The starting design is a 64-residue minibinder that lays two helices and a trailing loop against its target, an acetyltransferase, or possibly one domain of it. All structures and binding effects here are computed predictions, and experiments might show otherwise.

Target sequence: MSKYNDLIDDATKLNEKELMEYYGYSGIFGRFQIRMKYINSWTLHRLAFSSPHSGFAIKMQRARGVEIGKNCHFNPYAFIDLIYPKLVHIEDNVTLGSFSMIFAHSNPTANLFLKNGEYPRKVGDVTIKSGAVINPGCIITSGVTIGKNSIVSPGSVVTQDVPDHCVVVGNPARVVKKIE

Starting binder: GFFERLAYRRFQEMLRKVRRYQRQLARLERDAERGRIGDPEFERQKDELIDAMLRLQAFDQFWQ

Helix 1 runs from the target's Tyr77 and Phe99, past Pro136 and Pro154, to Val169 and Arg174. Helix 2 returns over the target's Val176, Lys177, Ile151 and Ser153, and the loop settles around its Asn75 and Ser98. Each design below mutates the current lead, the best binder so far, beginning with this one.

## Design 1: positions 15 and 50

Leu15 goes to Phe and Ile50 to Val. Leu15 only grazes the target's Gly155, while Ile50 rests on its Val176 and Lys177. It seems from the prediction that this variant binds about as strongly as the current lead, which stays. Phe15 sits more snugly on Gly155, Val50 lets go of Lys177, and the binder's Asp51 forms a salt bridge to that lysine. Small gains and losses may cancel.

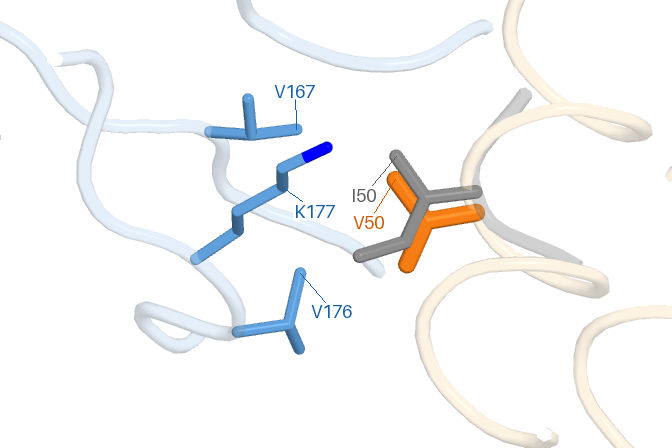
Ile50 to Val, with the old side chain gray, the new one orange, and target Val167, Val176 and Lys177 blue. These views use one predicted model apiece and draw its polar contacts as dashes; the discussion ignores those that don't recur across predictions.

## Design 2: positions 7 and 29

Ala7, against the target's Tyr77, goes to Gln, and Glu29, salt-bridged to its Arg174, goes to Met. In the model, the pair makes for an essentially unchanged binder and is not kept. Gln7 still lies on Tyr77, but Met29 finds no lasting partner, suggesting that the salt bridge is dispensable here.

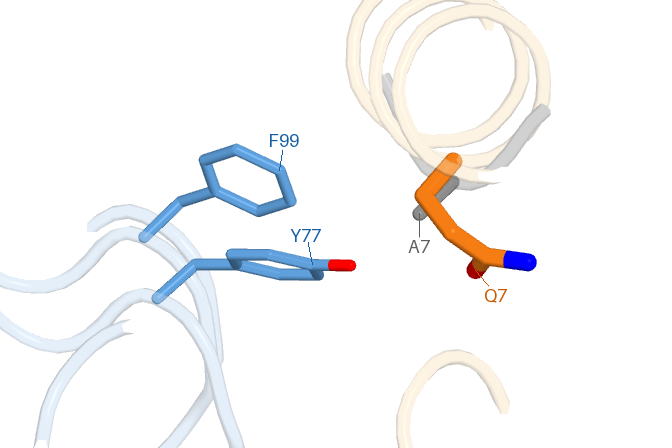
Ala7 to Gln beside target Tyr77 and Phe99.

## Design 3: positions 29 and 46

Glu29 to Lys reverses the charge facing the target's Arg174, and Lys46 to Arg replaces a residue hydrogen-bonded to the target backbone at Val176. As I read the prediction, this is a loss for binding. Lys29 has no stable contact, Arg46 sits close to the target's Lys177, and the binder's loop sheds some contacts. Repulsion from this positive patch is plausible, though either mutation could be responsible.

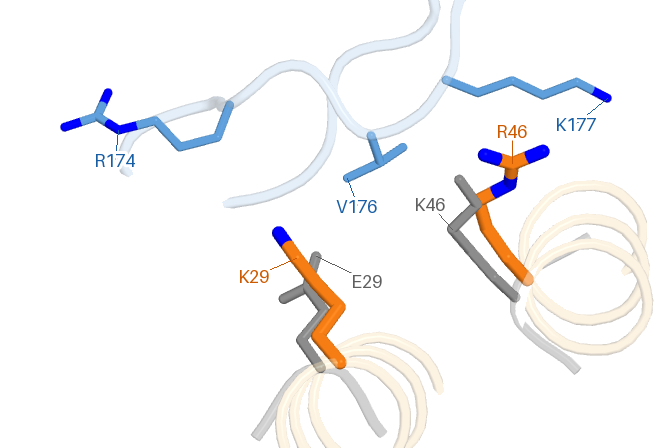
Lys46 to Arg and Glu29 to Lys near target Arg174, Val176 and Lys177.

## Design 4: positions 50 and 54

Ile50 goes to Gln and Leu54 to Ile. The former covers the target's Val176 and Lys177, the latter its Ile151 and Ser153. For this variant, predicted affinity falls steeply. The binder cannot be placed reliably, so there are no new contacts to read. A polar amide in a greasy site, or a β-branched residue fitting the helix poorly, might be the cause.

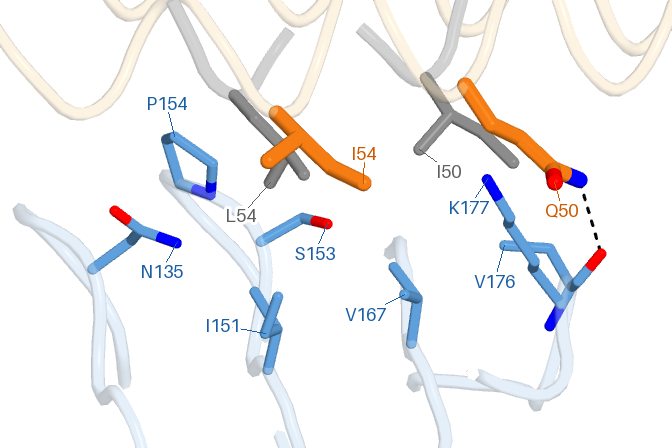
Leu54 to Ile and Ile50 to Gln, with target Ile151, Ser153, Val176 and Lys177.

## Design 5: position 11

Phe11 to Tyr adds a hydroxyl to the ring lying on the target's Phe99 and Gly137. The modelled variant appears to bind about as well as the current lead, so Phe stays. Tyr11 holds both contacts, with some reshuffling in the binder's loop. The ring probably does the work.

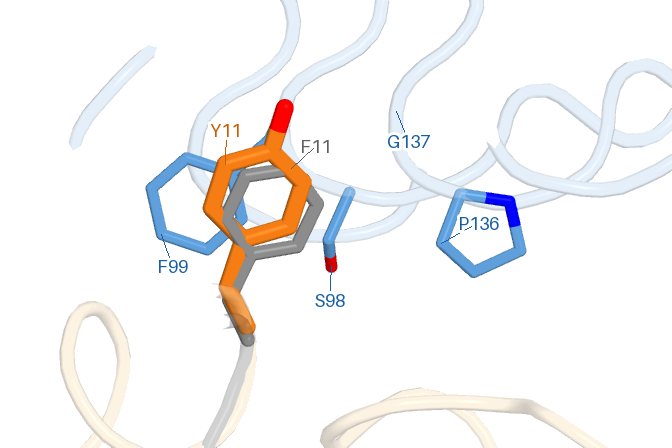
Phe11 to Tyr among target Ser98, Phe99, Pro136 and Gly137.

## Design 6: position 50

Ile50 to Leu moves the branch point of the side chain over the target's Val176 and Lys177. This makes for a binder of much the same predicted strength, and the lead stands. Leu50 touches the same residues, although the binder's Leu54 slips off the target's Ile151. Either aliphatic shape seems to fit.

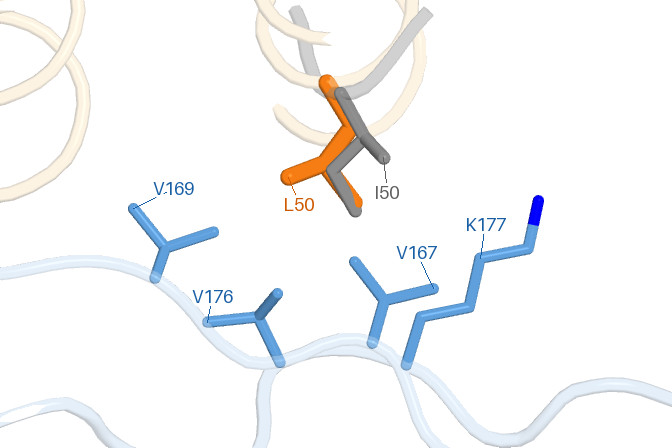
Ile50 to Leu facing target Val167, Val169, Val176 and Lys177.

## Design 7: positions 22, 50, 53 and 63

The mutations are Gln22 to His, Ile50 to Leu, Met53 to Leu and Trp63 to Phe. On the target, Gln22 skims Pro154, Gly155, Val169 and Gly170, Ile50 covers Val176 and Lys177, and Met53 meets Val169. Trp63 lies along the target's Asn75 to Tyr77 and hydrogen-bonds to its Ser98. I see a predicted gain for binding, and this becomes the current lead.

His22 hydrogen-bonds to the Pro154 backbone and nestles against Gly155, Val169 and Gly170. Leu53 adds the target's Ser153 and Pro154, while Leu50 keeps the old contacts. Phe63 sits against the target's Pro52 and Pro76, its backbone bonding to His73 there. Closer packing around Pro154 may explain the gain, but only Leu50 has been tested alone, and it was neutral.

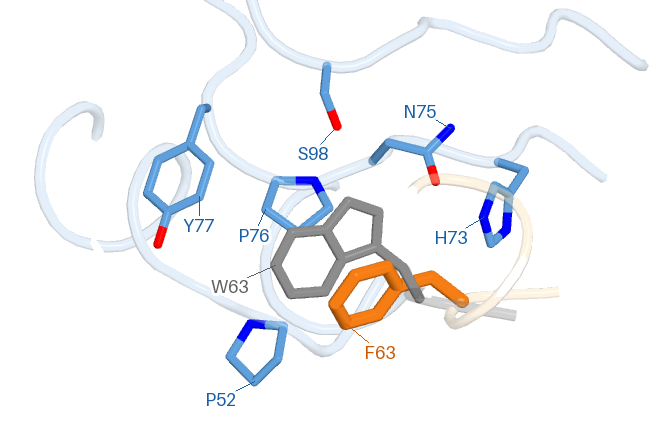
Trp63 to Phe among target Pro52, His73, Asn75, Pro76, Tyr77 and Ser98.

## Design 8: positions 4, 22, 57 and 60

Glu4 goes to Asp, His22 back to Gln, Gln57 to Met and Asp60 to Glu. Glu4 touches the target's Tyr77, and the others hydrogen-bond to the target: His22 at Pro154, Gln57 at Asn135, and Asp60 at Asn75 and Ser98. This variant seems, by computation, to bind less strongly than the current lead.

Asp4 gains a hydrogen bond to Tyr77. Gln22 keeps its bond but loses the ring's packing, Met57 leaves Asn135, and Glu60 holds Asn75 and the Ser98 backbone but not the serine's side chain. Any of these losses could contribute.

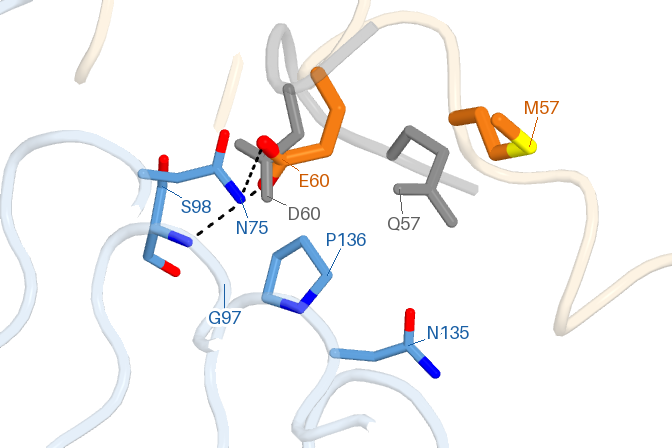
Asp60 to Glu and Gln57 to Met near target Asn75, Ser98, Asn135 and Pro136.

## Design 9: position 11

Phe11 to Leu puts an aliphatic side chain where the ring spans the target's Phe99 and Gly137. Against this target, that makes for a worse binder in the prediction. Leu11 reaches only Phe99, and the binder's Tyr8 comes off that residue. Since Tyr was tolerated, I infer that a flat ring is needed to reach over the glycine.

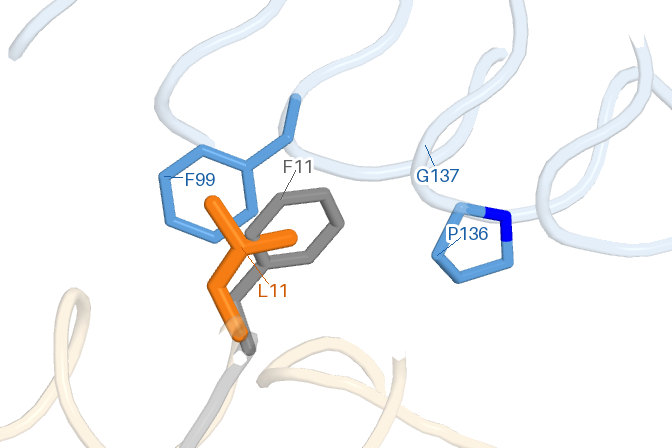
Phe11 to Leu beside target Phe99, Pro136 and Gly137.

## Design 10: position 4

Glu4, leaning on the target's Tyr77, goes to Thr. To my eye, the computed result is a non-event for binding, and the lead is unchanged. Thr4 keeps the contact and adds a hydrogen bond, which may be worth little where water competes for it.

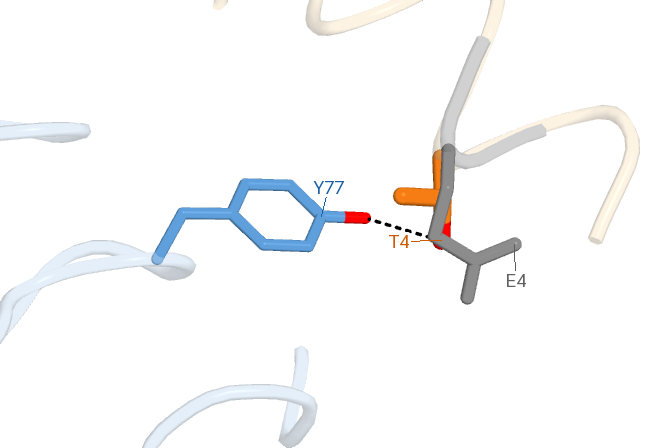
Glu4 to Thr next to target Tyr77.

## Design 11: positions 11, 29, 46 and 63

This design combines Phe11 to Leu, Glu29 to Tyr, Lys46 to Gln and Phe63 to Met. On the target, Phe11 covers Phe99 and Gly137, Glu29 pairs with Arg174, Lys46 bonds to Val176, and Phe63 engages Pro52, His73 and Pro76. Predicted affinity drops far below the current lead's. Leu11 again misses Gly137, the other new residues merely brush the target, and the binder's His22 loses its hydrogen bond. Leu11 is unfavorable alone, and loosening both ends of the interface probably compounds it.

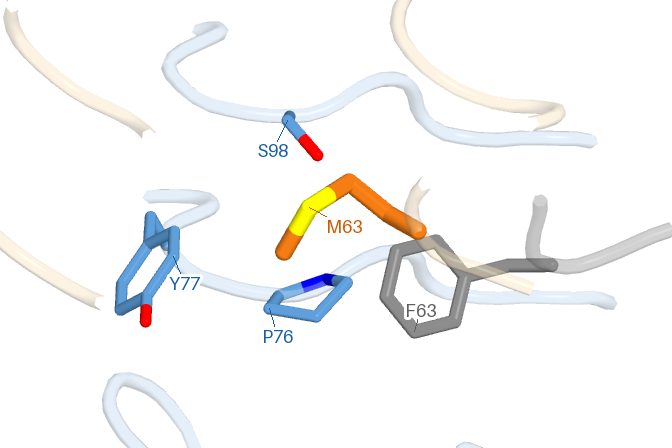
Phe63 to Met near target Pro76, Tyr77 and Ser98, with the old binder laid onto the new pose.

## Design 12: positions 18 and 54

Val18, on the target's Pro154, goes to Phe, and Leu54, on its Ser153, goes to Ser. It appears that the modelled variant binds far less strongly than the current lead. Phe18 spreads over the target's Pro136, Pro154 and Gly155, but Ser54 disengages, and the binder's Met14 and Leu53 lose Pro136 and Ser153 respectively. The ring may wedge its neighbors away, or serine may leave a gap; this design cannot separate the two.

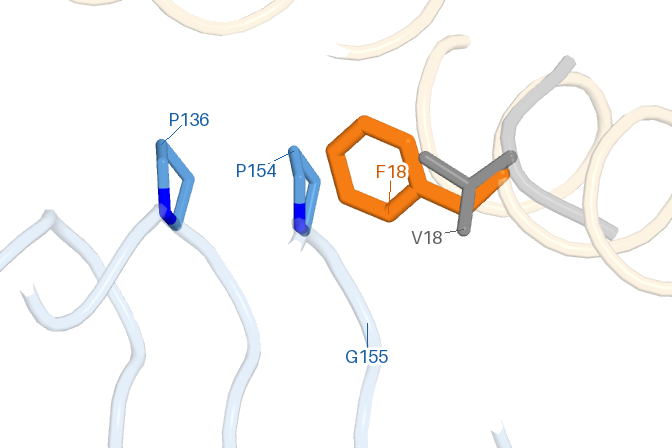
Val18 to Phe over target Pro136, Pro154 and Gly155.

## Design 13: positions 4 and 59

Glu4 goes to Asp and Phe59 to Ile. Glu4 touches the target's Tyr77, and Phe59 its Pro76, Tyr77, Ser98 and Phe99. Together they make for a better predicted binder, which becomes the current lead. Asp4 adds a hydrogen bond to Tyr77, while Ile59 and the binder's Tyr8 both give up Phe99. The contacts do not readily explain the gain, since Thr4 also bonded to Tyr77 without benefit, and neither mutation is isolated.

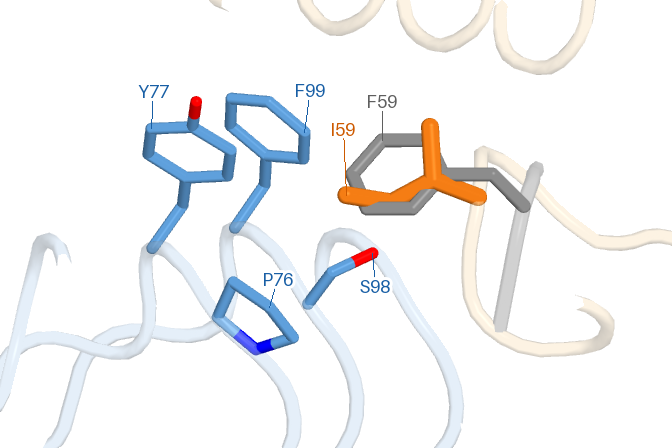
Phe59 to Ile among target Pro76, Tyr77, Ser98 and Phe99.

## Design 14: position 50

Leu50 to Phe enlarges the side chain on the target's Val176 and Lys177. The way I read the model, this is a large loss for binding. Phe50 trades Lys177 for the target's Val169, and the binder's His22 loses its hold on target Pro154, Gly155 and Val169. Val, Ile and Leu all fit here, so the ring is probably too bulky and displaces helix 1.

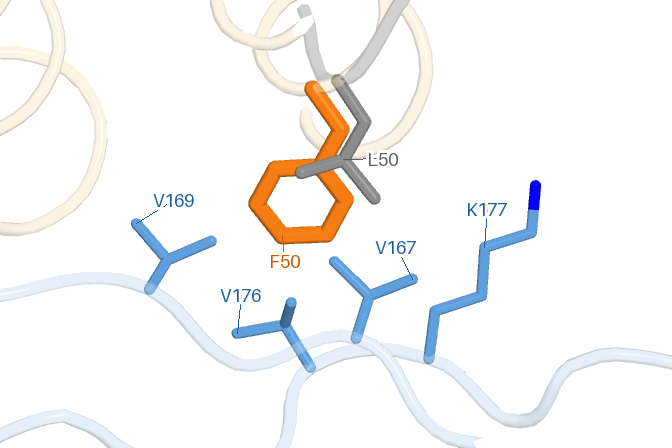
Leu50 to Phe facing target Val167, Val169, Val176 and Lys177.

## Design 15: positions 11 and 63

Phe11 to Ile replaces the ring on the target's Phe99 and Gly137, and Phe63 to Ser the ring on its Pro52 and Pro76. For this variant, expected affinity falls relative to the current lead. Ile11 misses Gly137, as Leu did. Ser63 hydrogen-bonds to the target's Asn75 but abandons both prolines and His73. Lost aromatic packing at either site could account for it.

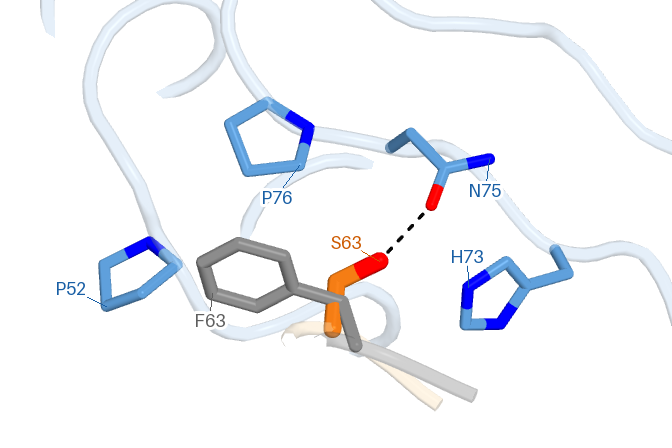
Phe63 to Ser with target Pro52, His73, Asn75 and Pro76.

## Design 16: position 58

Ala58 to Gly removes a loop methyl group resting on the target's Phe99. This variant seems to bind more strongly in the prediction, and it becomes the current lead. Gly58 makes no persistent contact itself, but the binder's Tyr8 returns to Phe99 and Gln57 bonds to the target's Asn135, while Ile59 leaves the target's Pro76. Glycine may free the loop so that other residues seat better.

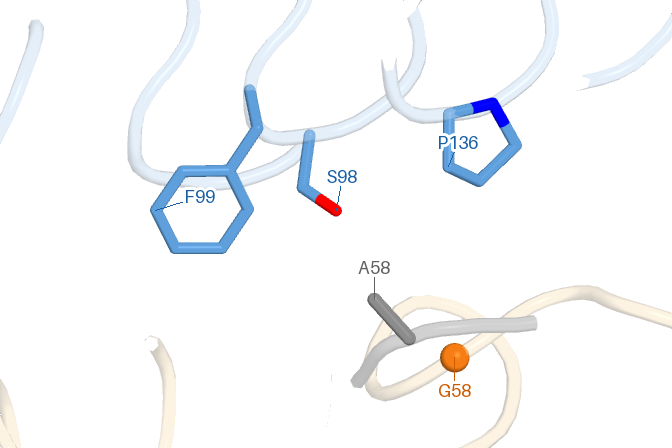
Ala58 to Gly near target Ser98, Phe99 and Pro136.

## What the target wants

Design 16 is the best overall and is predicted to bind far better than the start. It carries Glu4 to Asp, Gln22 to His, Ile50 to Leu, Met53 to Leu, Ala58 to Gly, Phe59 to Ile and Trp63 to Phe.

Final binder: GFFDRLAYRRFQEMLRKVRRYHRQLARLERDAERGRIGDPEFERQKDELLDALLRLQGIDQFFQ

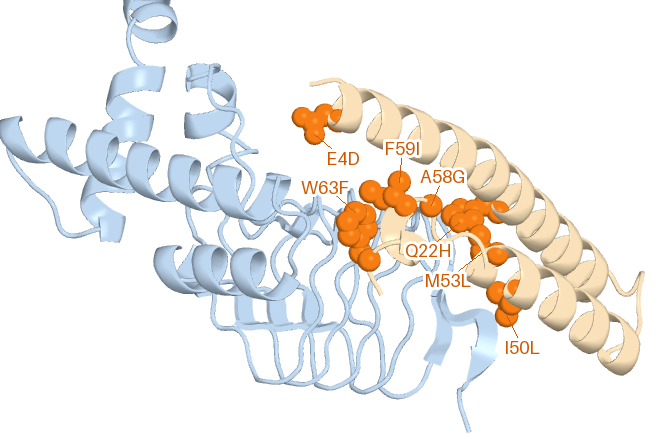
The final complex, with the target pale blue, the binder pale orange, and side chains that differ from the start as orange spheres.

The predictions most clearly favor an aromatic ring at binder position 11, over the target's Phe99 and Gly137, a modest aliphatic side chain at 50, against its Val176, and glycine at 58. On the evidence of combined mutations, they also favor His22 and Leu53 around the target's Pro154, Phe63 against its Pro52 and Pro76, and Asp4 with Ile59 by its Tyr77. The binder's nonpolar Val18 and Leu54 and hydrogen-bonding Gln57 and Asp60 look worth keeping, while positions 7 and 15 seem permissive.

The predictions disfavor an aliphatic residue at 11 and a bulky ring at 50. Less certainly, they argue against polar residues at 50 or 54, losing the ring at 63, and extra positive charge facing the target's Arg174 and Lys177. Throughout, a side chain's own new contacts are an unreliable guide unless its neighbors also stay seated.